Engineer: The target is a DUF551 domain-containing protein: MDKYVWHSVQDELPPSDAPMLILMVKHIYQNENDYERYMRLGFYAPAFGKRAWRDEFNDPLEHSDWYIVTHWTYAPEEPKET

The starting nanobody, numbered sequentially along its chain, is: QVQLVESGGGLVQAGDSLRLSCAASGRTSSILSLGWFRQAPGKERERVASIITFTDKTDYADSVKGRFTISRDNAKRTLYLQMNTLKPEDTAVYYCAAAARSGSVYWGQGTQVTVSS

Folding the sequences together gives this model.
């Protein structure tokens, strides 16, 4: 069984032609110590500039300063077919 | 490669409930996310609800939270939208959408929902 290899966006960004990714999103509430983390689907499209993180339906994912992508990994492969 | 067919739309009264269905066929194993979108006349299409297929994590537009529920039945390859406490502003064509691992997005033909006061 393989585990996910998480990449920090501070260390490495995905290739611009990468397929759909699993993203770790940090949602900050009242202050920097009051947050939750969520897994989302999306991709990185640098042509959109500041809105480069896109969700799986190609809407901007980082829609506020309080909802930011922190990590990424490749989405799982398709299940084997019989 | 994926075909989506919506059903269950119609004309209902404000306060009523309605359940939409979306039957999926084709290479559905590559689908990572399913969603419901809607478009009212003269408005842009908006996301209503979505579900990630391998975690079942859901997301809802603020305008429908607490009233609508997305769910699915993998055995029937069917996505549902349970719509409760319908309001006239929910009137729209509702579309099913599927996002594949490849980045491809598939859309259904849409089903009309009309809520009269």
């Amino acid at each position: 069984m393989d585990k996910y290899v998480w990449h920090s966006v501070q260390d490495e960004l995905p290739p611009s032609d990468a397929p759909m990714l699993i993203l770790m999103v940090k949602h900050i509430y009242q202050n920097e110590n009051d947050y939750e983390r969520y897994m989302r689907l999306g991709f990185y499209a640098p042509a959109f500039g500041k809105r480069a993180w896109r969700d799986e339906f190609n809407d901007p994912l980082e829609h506020s300063d309080w909802y930011i992508v922190t990590h990424w990994t490749y989405a799982p492969e398709e299940p084997k077919e019989t | 490669q994926v075909q989506l067919v919506e059903s269950g739309g119609g004309l209902v009264q404000a306060g009523d409930s309605l359940r939409l269905s979306c039957a999926a066929s084709g290479r559905t194993s590559s689908i990572l996310s399913l969603g419901w979108f809607r478009q009212a006349p003269g408005k842009e299409r908006e996301r209503v609800a979505s579900i990630i297929t391998f975690t079942d994590k859901t997301d809802y537009a603020d305008s429908v939270k607490g009233r609508f529920t997305i769910s699915r039945d993998n055995a029937k390859r069917t996505l549902y939208l349970q719509m409760n406490t319908l309001k006239p502003e929910d009137t729209a064509v509702y579309y099913c959408a599927a996002a594949a691992r490849s980045g491809s997005v598939y859309w259904g033909q849409g089903t009309q929902v009309t809520v009269s006061s």

Analyst: All structures and binding outcomes here are computed, so experiments might show something different.

Engineer: What does Leu32Ile+Gly35Trp do in the binder's CDR1? Leu32 rests against target Met20, and Gly35 grazes target Phe57.

Analyst: Predicted binding is reduced, and the complex cannot be modelled reliably. Tryptophan may be too bulky for glycine's place, though either edit could be responsible.

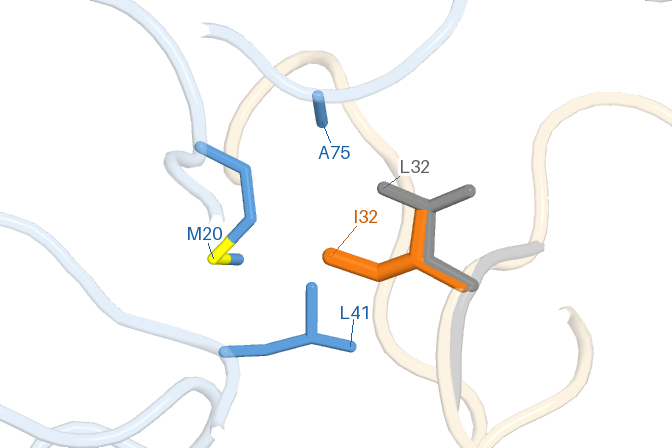
Leu32Ile overlaid on the parent pose near target Met20, Leu41 and Ala75, with the old side chain gray, the new one orange and target residues blue. Only one of the repeated predictions is pictured each time, with dashes for its possible hydrogen bonds; the discussion ignores those that don't recur across predictions.

Engineer: And Ser30Lys+Ser33Trp+Phe54Leu+Arg101Met? On the target, Ser30 brushes Glu78, Ser33 hydrogen-bonds to Glu56 and touches Phe57, and Phe54 in CDR2 meets Ile22, Leu41 and Pro76. Arg101 in CDR3 hydrogen-bonds to the backbone of target Met20, Ala75 and Pro76.

Analyst: This design ranks lower, without a dependable pose. Several substantial contacts are disturbed together, so the cause is unclear.

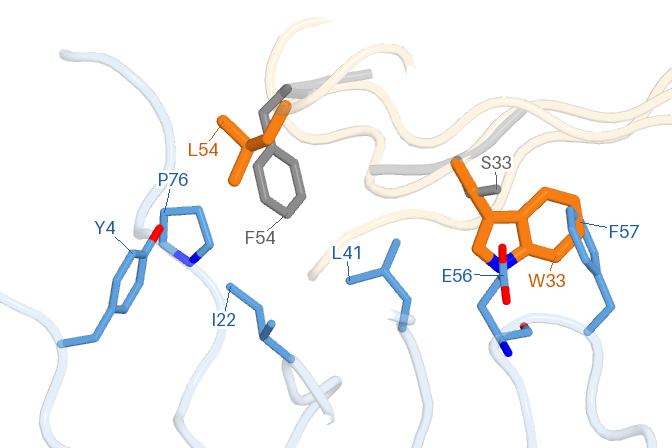
Ser33Trp and Phe54Leu overlaid on the parent pose near target Ile22, Leu41, Glu56 and Phe57.

Engineer: What about Leu34Phe+Phe54Asn+Ala98Asp+Arg101Leu? It also replaces Phe54 and Arg101, while Leu34 and Ala98 only skim target Phe57.

Analyst: It is a poorer predicted binder, and its placement is uncertain. Plausibly, asparagine suits the target's hydrophobic Ile22 and Leu41 poorly, and leucine lacks arginine's polar reach.

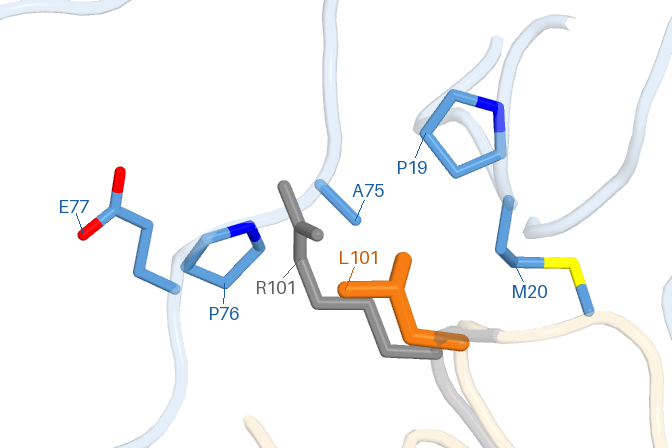
Arg101Leu overlaid on the parent pose near target Met20, Ala75, Pro76 and Glu77.

Engineer: How does Gly35Tyr fare alone, at the edge of target Phe57?

Analyst: It is predicted to diminish binding, and no trustworthy pose emerges. Together with the tryptophan design, this suggests too little room for a large ring.

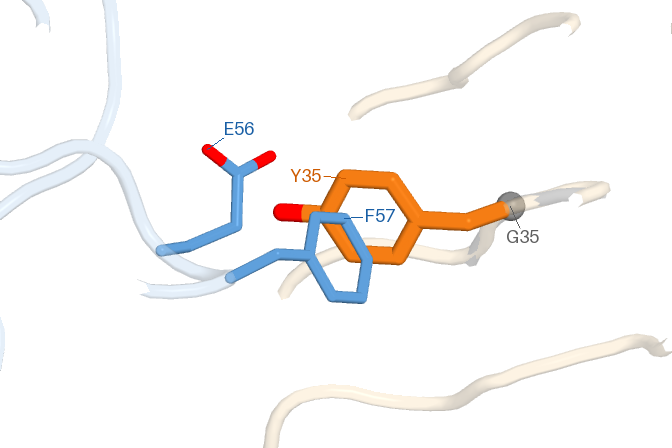
Gly35Tyr overlaid on the parent pose near target Glu56 and Phe57.

Engineer: Next is Ser29Asn+Ser33Met+Ser50Leu+Ala98Ile. Ser33 bonds to target Glu56, Ser29 grazes target Glu78, and the other two graze target Phe57.

Analyst: Predicted binding is reduced, with no clear binding arrangement. Methionine cannot replace serine's hydroxyl bond, which may contribute. The starting design remains the parent sequence.

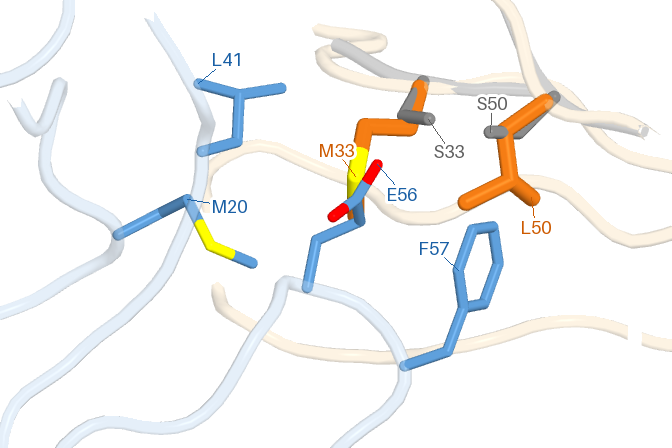
Ser33Met and Ser50Leu overlaid on the parent pose near target Leu41, Glu56 and Phe57.

Engineer: What comes of Ser50Arg+Gly103Arg? Ser50 in CDR2 has only faint contact with target Phe57, as does Gly103 in CDR3 with target Met20.

Analyst: Predicted binding is greatly improved, making this the parent sequence. Arg50 forms a salt bridge with target Glu56, despite the like charge of target Arg40 nearby. Arg103 hydrogen-bonds to the backbone of target Ser16 and Ala18 and lies against Pro19, Met20 and Phe43. Both long side chains seem to reach partners the small ones could not, but their contributions cannot be separated.

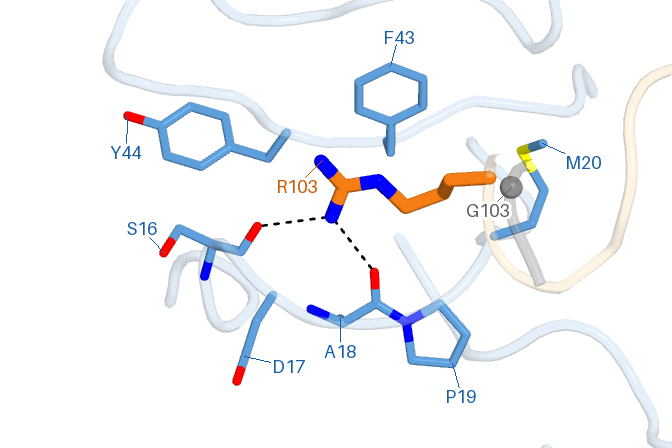
Gly103Arg with target Ser16, Ala18, Pro19, Met20 and Phe43.

Engineer: And Val105Ile? This CDR3 valine sits against target Phe57.

Analyst: It ranks higher and is carried forward. Isoleucine touches the same ring, and its extra carbon probably fills the space more snugly while keeping valine's branching near the backbone.

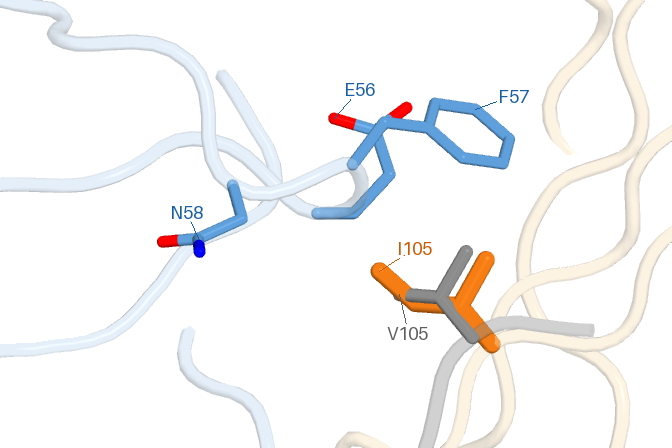
Val105Ile with target Glu56, Phe57 and Asn58.

Engineer: Consider Gly35Ala+Lys57Ser+Ala99Pro+Ala100Val. Gly35 skims target Phe57, the binder's Lys57 has no lasting contact, Ala99 meets target Glu56 and Phe57, and Ala100 brushes target Met20.

Analyst: The set is predicted to boost binding and joins the parent sequence. Ala35 now rests against target Phe57, Pro99 keeps alanine's partners, Val100 remains marginal, and Ser57 has no steady partner. Elsewhere, binder Arg27 gains a salt bridge to target Glu78, and binder Arg47 gains contact with Phe57 as Ser33 loses it. A methyl may fit where rings did not, and proline may stiffen CDR3, but no edit is isolated.

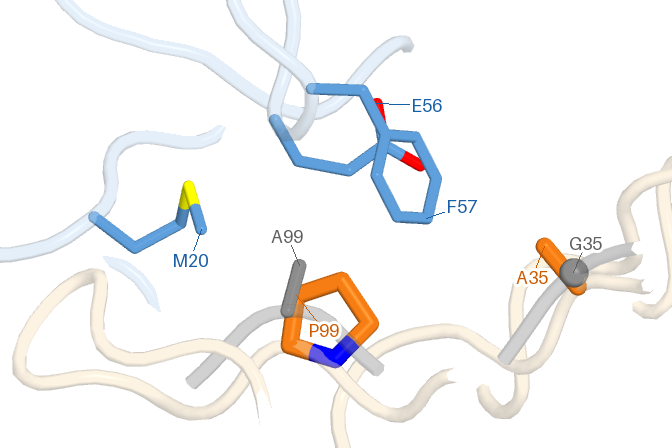
Ala99Pro and Gly35Ala with target Met20, Glu56 and Phe57.

Engineer: What does Leu32Ile do by itself? Leu32 now touches target Met20, Leu41 and Ala75.

Analyst: Predicted binding is reduced. Ile32 keeps Met20 and Leu41 but loses Ala75, and binder Arg101 also loses its packing against Ala75, while it and Phe54 gain target Pro76. The two residues are isomers, so leucine's shape probably fits this hydrophobic patch better.

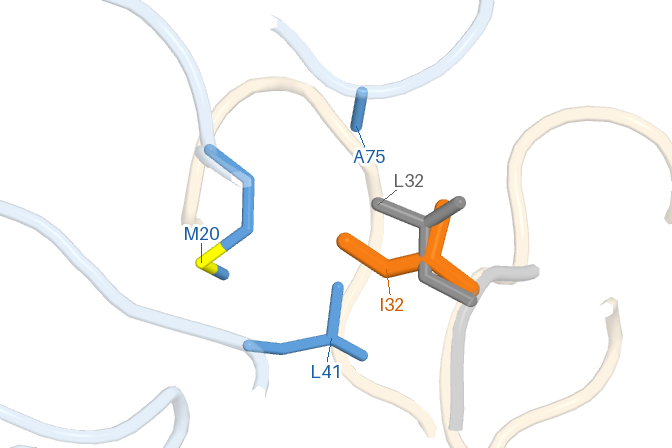
Leu32Ile with target Met20, Leu41 and Ala75.

Engineer: How about Ser30Asn+Arg50His? Ser30 lies against target Glu78, and Arg50 pairs with target Glu56.

Analyst: That design ranks far lower. Asn30 still meets Glu78, but His50 only grazes target Arg40. Losing the salt bridge is the likelier cause, since histidine is shorter and mostly uncharged.

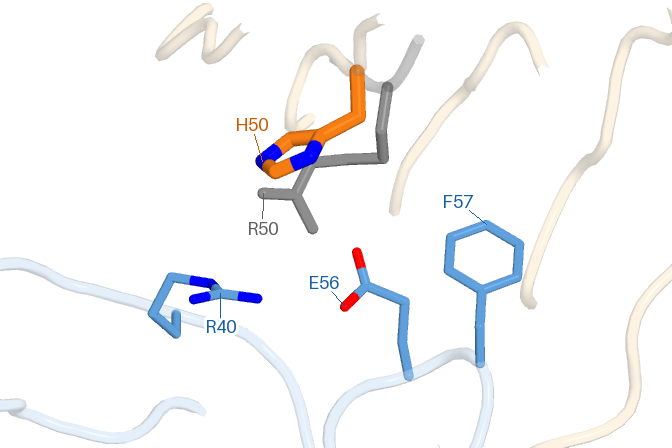
Arg50His with target Arg40, Glu56 and Phe57.

Engineer: And Ser30Arg+Ile105Leu, where the old residues touch target Glu78 and Phe57, respectively?

Analyst: It is a much poorer predicted binder. Arg30 hardly reaches Glu78, and binder Arg27 loses its salt bridge there, so the added positive charge brings no new pairing. Leu105 still meets Phe57, though perhaps with a less suitable shape. Either edit could account for the drop.

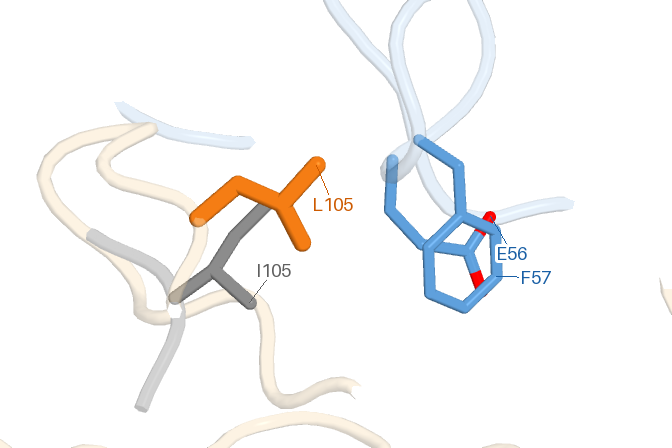
Ile105Leu with target Glu56 and Phe57.

Engineer: What happens with Ser33Asp+Ile52Phe? Ser33 hydrogen-bonds to target Glu56, and Ile52 in CDR2 leans on target Arg40 and Leu41.

Analyst: Predicted binding is sharply reduced, and the pose becomes unreliable. Aspartate may repel Glu56, and phenylalanine may crowd the target's strand.

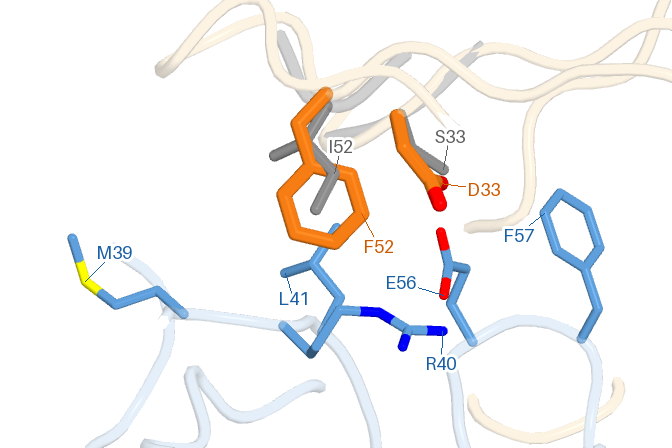
Ile52Phe and Ser33Asp overlaid on the parent pose near target Arg40, Leu41 and Glu56.

Engineer: Now take Arg27Thr+Phe54Val. Arg27 in CDR1 pairs with target Glu78, and Phe54 covers target Ile22 and Leu41.

Analyst: It ranks lower. Thr27 finds no lasting partner, Val54 only brushes target Tyr4 and Ile22, and binder Arg101 loses its packing against target Ala75. Both the lost charge and the smaller hydrophobic surface could matter.

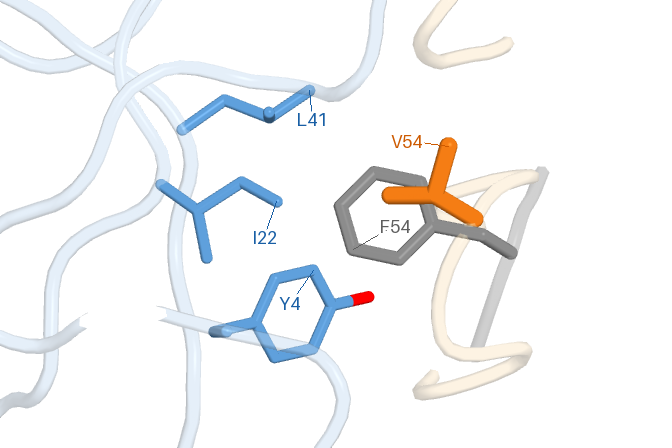
Phe54Val with target Tyr4, Ile22 and Leu41.

Engineer: What about Ile105Trp, at the contact with target Phe57?

Analyst: It is predicted to diminish binding greatly, leaving no credible pose. The space that accepts isoleucine is probably too tight for tryptophan.

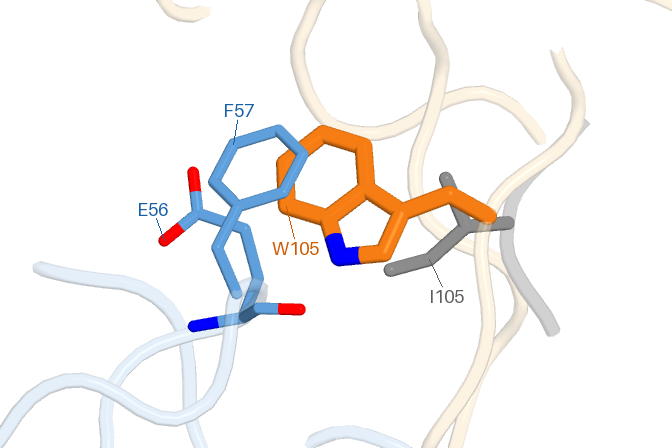
Ile105Trp overlaid on the parent pose near target Glu56 and Phe57.

Engineer: And Ser33Arg, replacing the serine that bonds to target Glu56?

Analyst: This ranks far lower, and the binder cannot be placed with confidence. Opposite charge is apparently not enough. Every replacement tried here is larger than serine, which suggests a tight site suited to a small hydrogen-bond donor.

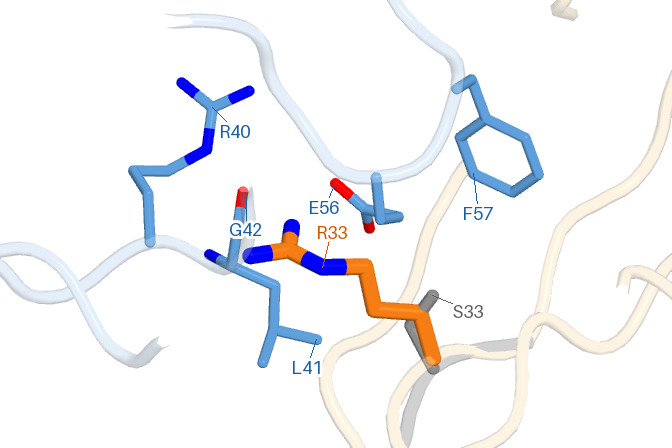
Ser33Arg overlaid on the parent pose near target Arg40, Leu41, Glu56 and Phe57.

Engineer: How does Ser30Trp fare? The serine sits against target Glu78.

Analyst: Predicted binding is reduced. Trp30 gains a hydrogen bond to Glu78, while binder Arg101 loses its packing against target Ala75. The bulk may shift neighbouring contacts, though they do not clearly explain the result.

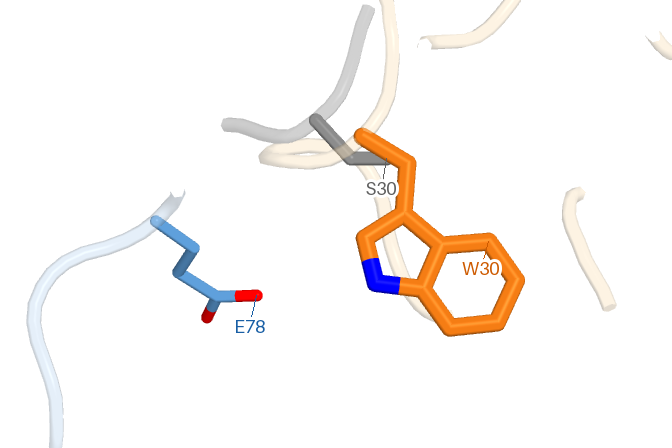
Ser30Trp with target Glu78.

Engineer: What of Arg27Lys+Ser29Leu+Leu32Asn+Arg50Gly? On the target, Arg27 and Ser29 engage Glu78, Leu32 meets Met20, Leu41 and Ala75, and Arg50 pairs with Glu56.

Analyst: The result is a far poorer predicted binder with no settled pose. Lysine keeps the charge, but the other edits remove a hydroxyl, a hydrophobic side chain and a salt-bridge partner, and those losses probably add up.

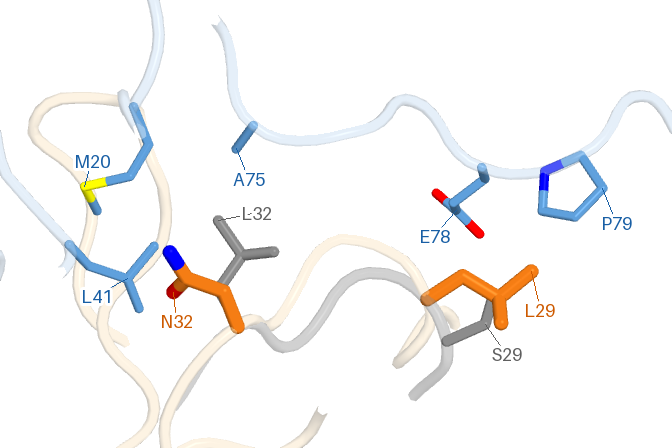
Leu32Asn and Ser29Leu overlaid on the parent pose near target Met20, Leu41, Ala75 and Glu78.

Engineer: And Ile105Asn, again beside target Phe57?

Analyst: Predicted binding is greatly reduced, and the pose is uncertain. Asparagine is fairly close in size but polar, so the ring appears to need a hydrophobic neighbour.

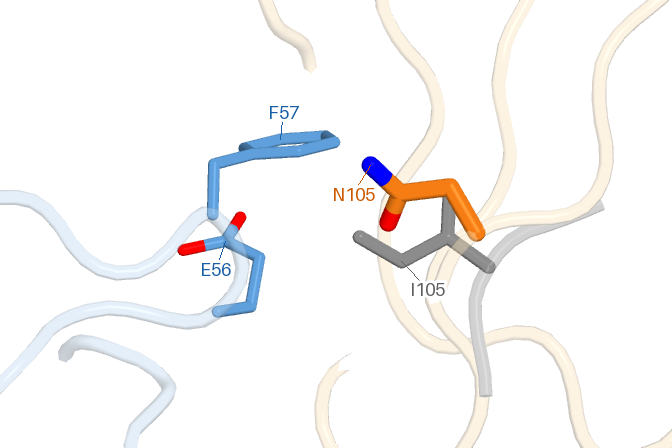
Ile105Asn overlaid on the parent pose near target Glu56 and Phe57.

Engineer: Which design is best overall?

Analyst: The one carrying Gly35Ala+Ser50Arg+Lys57Ser+Ala99Pro+Ala100Val+Gly103Arg+Val105Ile. It ranks far higher than the start, with moderate confidence in its predicted interface.

Its sequence is: QVQLVESGGGLVQAGDSLRLSCAASGRTSSILSLAWFRQAPGKERERVARIITFTDSTDYADSVKGRFTISRDNAKRTLYLQMNTLKPEDTAVYYCAAPVRSRSIYWGQGTQVTVSS

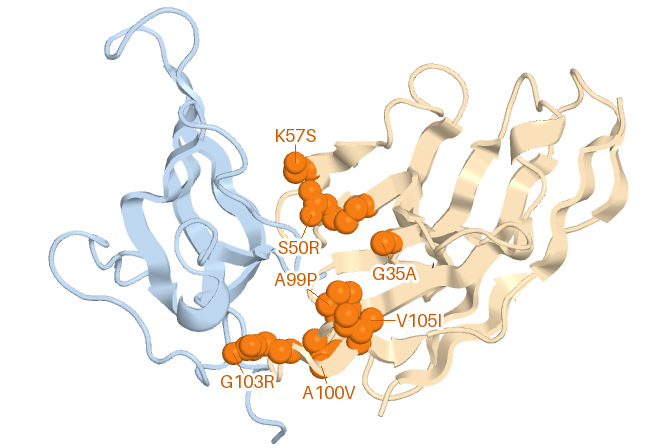
The whole final complex, with the target pale blue, the binder pale orange and side chains that differ from the start as orange spheres.

Engineer: So what does this target want from a binder?

Analyst: The predictions favor close hydrophobic packing around target Phe57, supplied by binder Ala35, Pro99 and Ile105 alongside Phe37 and Ala97. The target's patch of Met20, Ile22 and Leu41 appears to suit binder Leu32, Ile52 and Phe54.

They also favor well-placed arginines. Binder Arg50 pairs with target Glu56, Arg27 with Glu78, and framework Arg47 with Asp55 and Asp59. Binder Arg101 bonds to the target's backbone and pairs with Glu77, while Arg103 reaches the backbone of Ser16 and Ala18. Small serines look preferable at binder positions 30 and 33, beside target Glu78 and Glu56.

The predictions argue against large rings at binder positions 30, 35 and 105, a polar residue at 105, isoleucine at 32, and arginine at 33, even with an acidic partner nearby.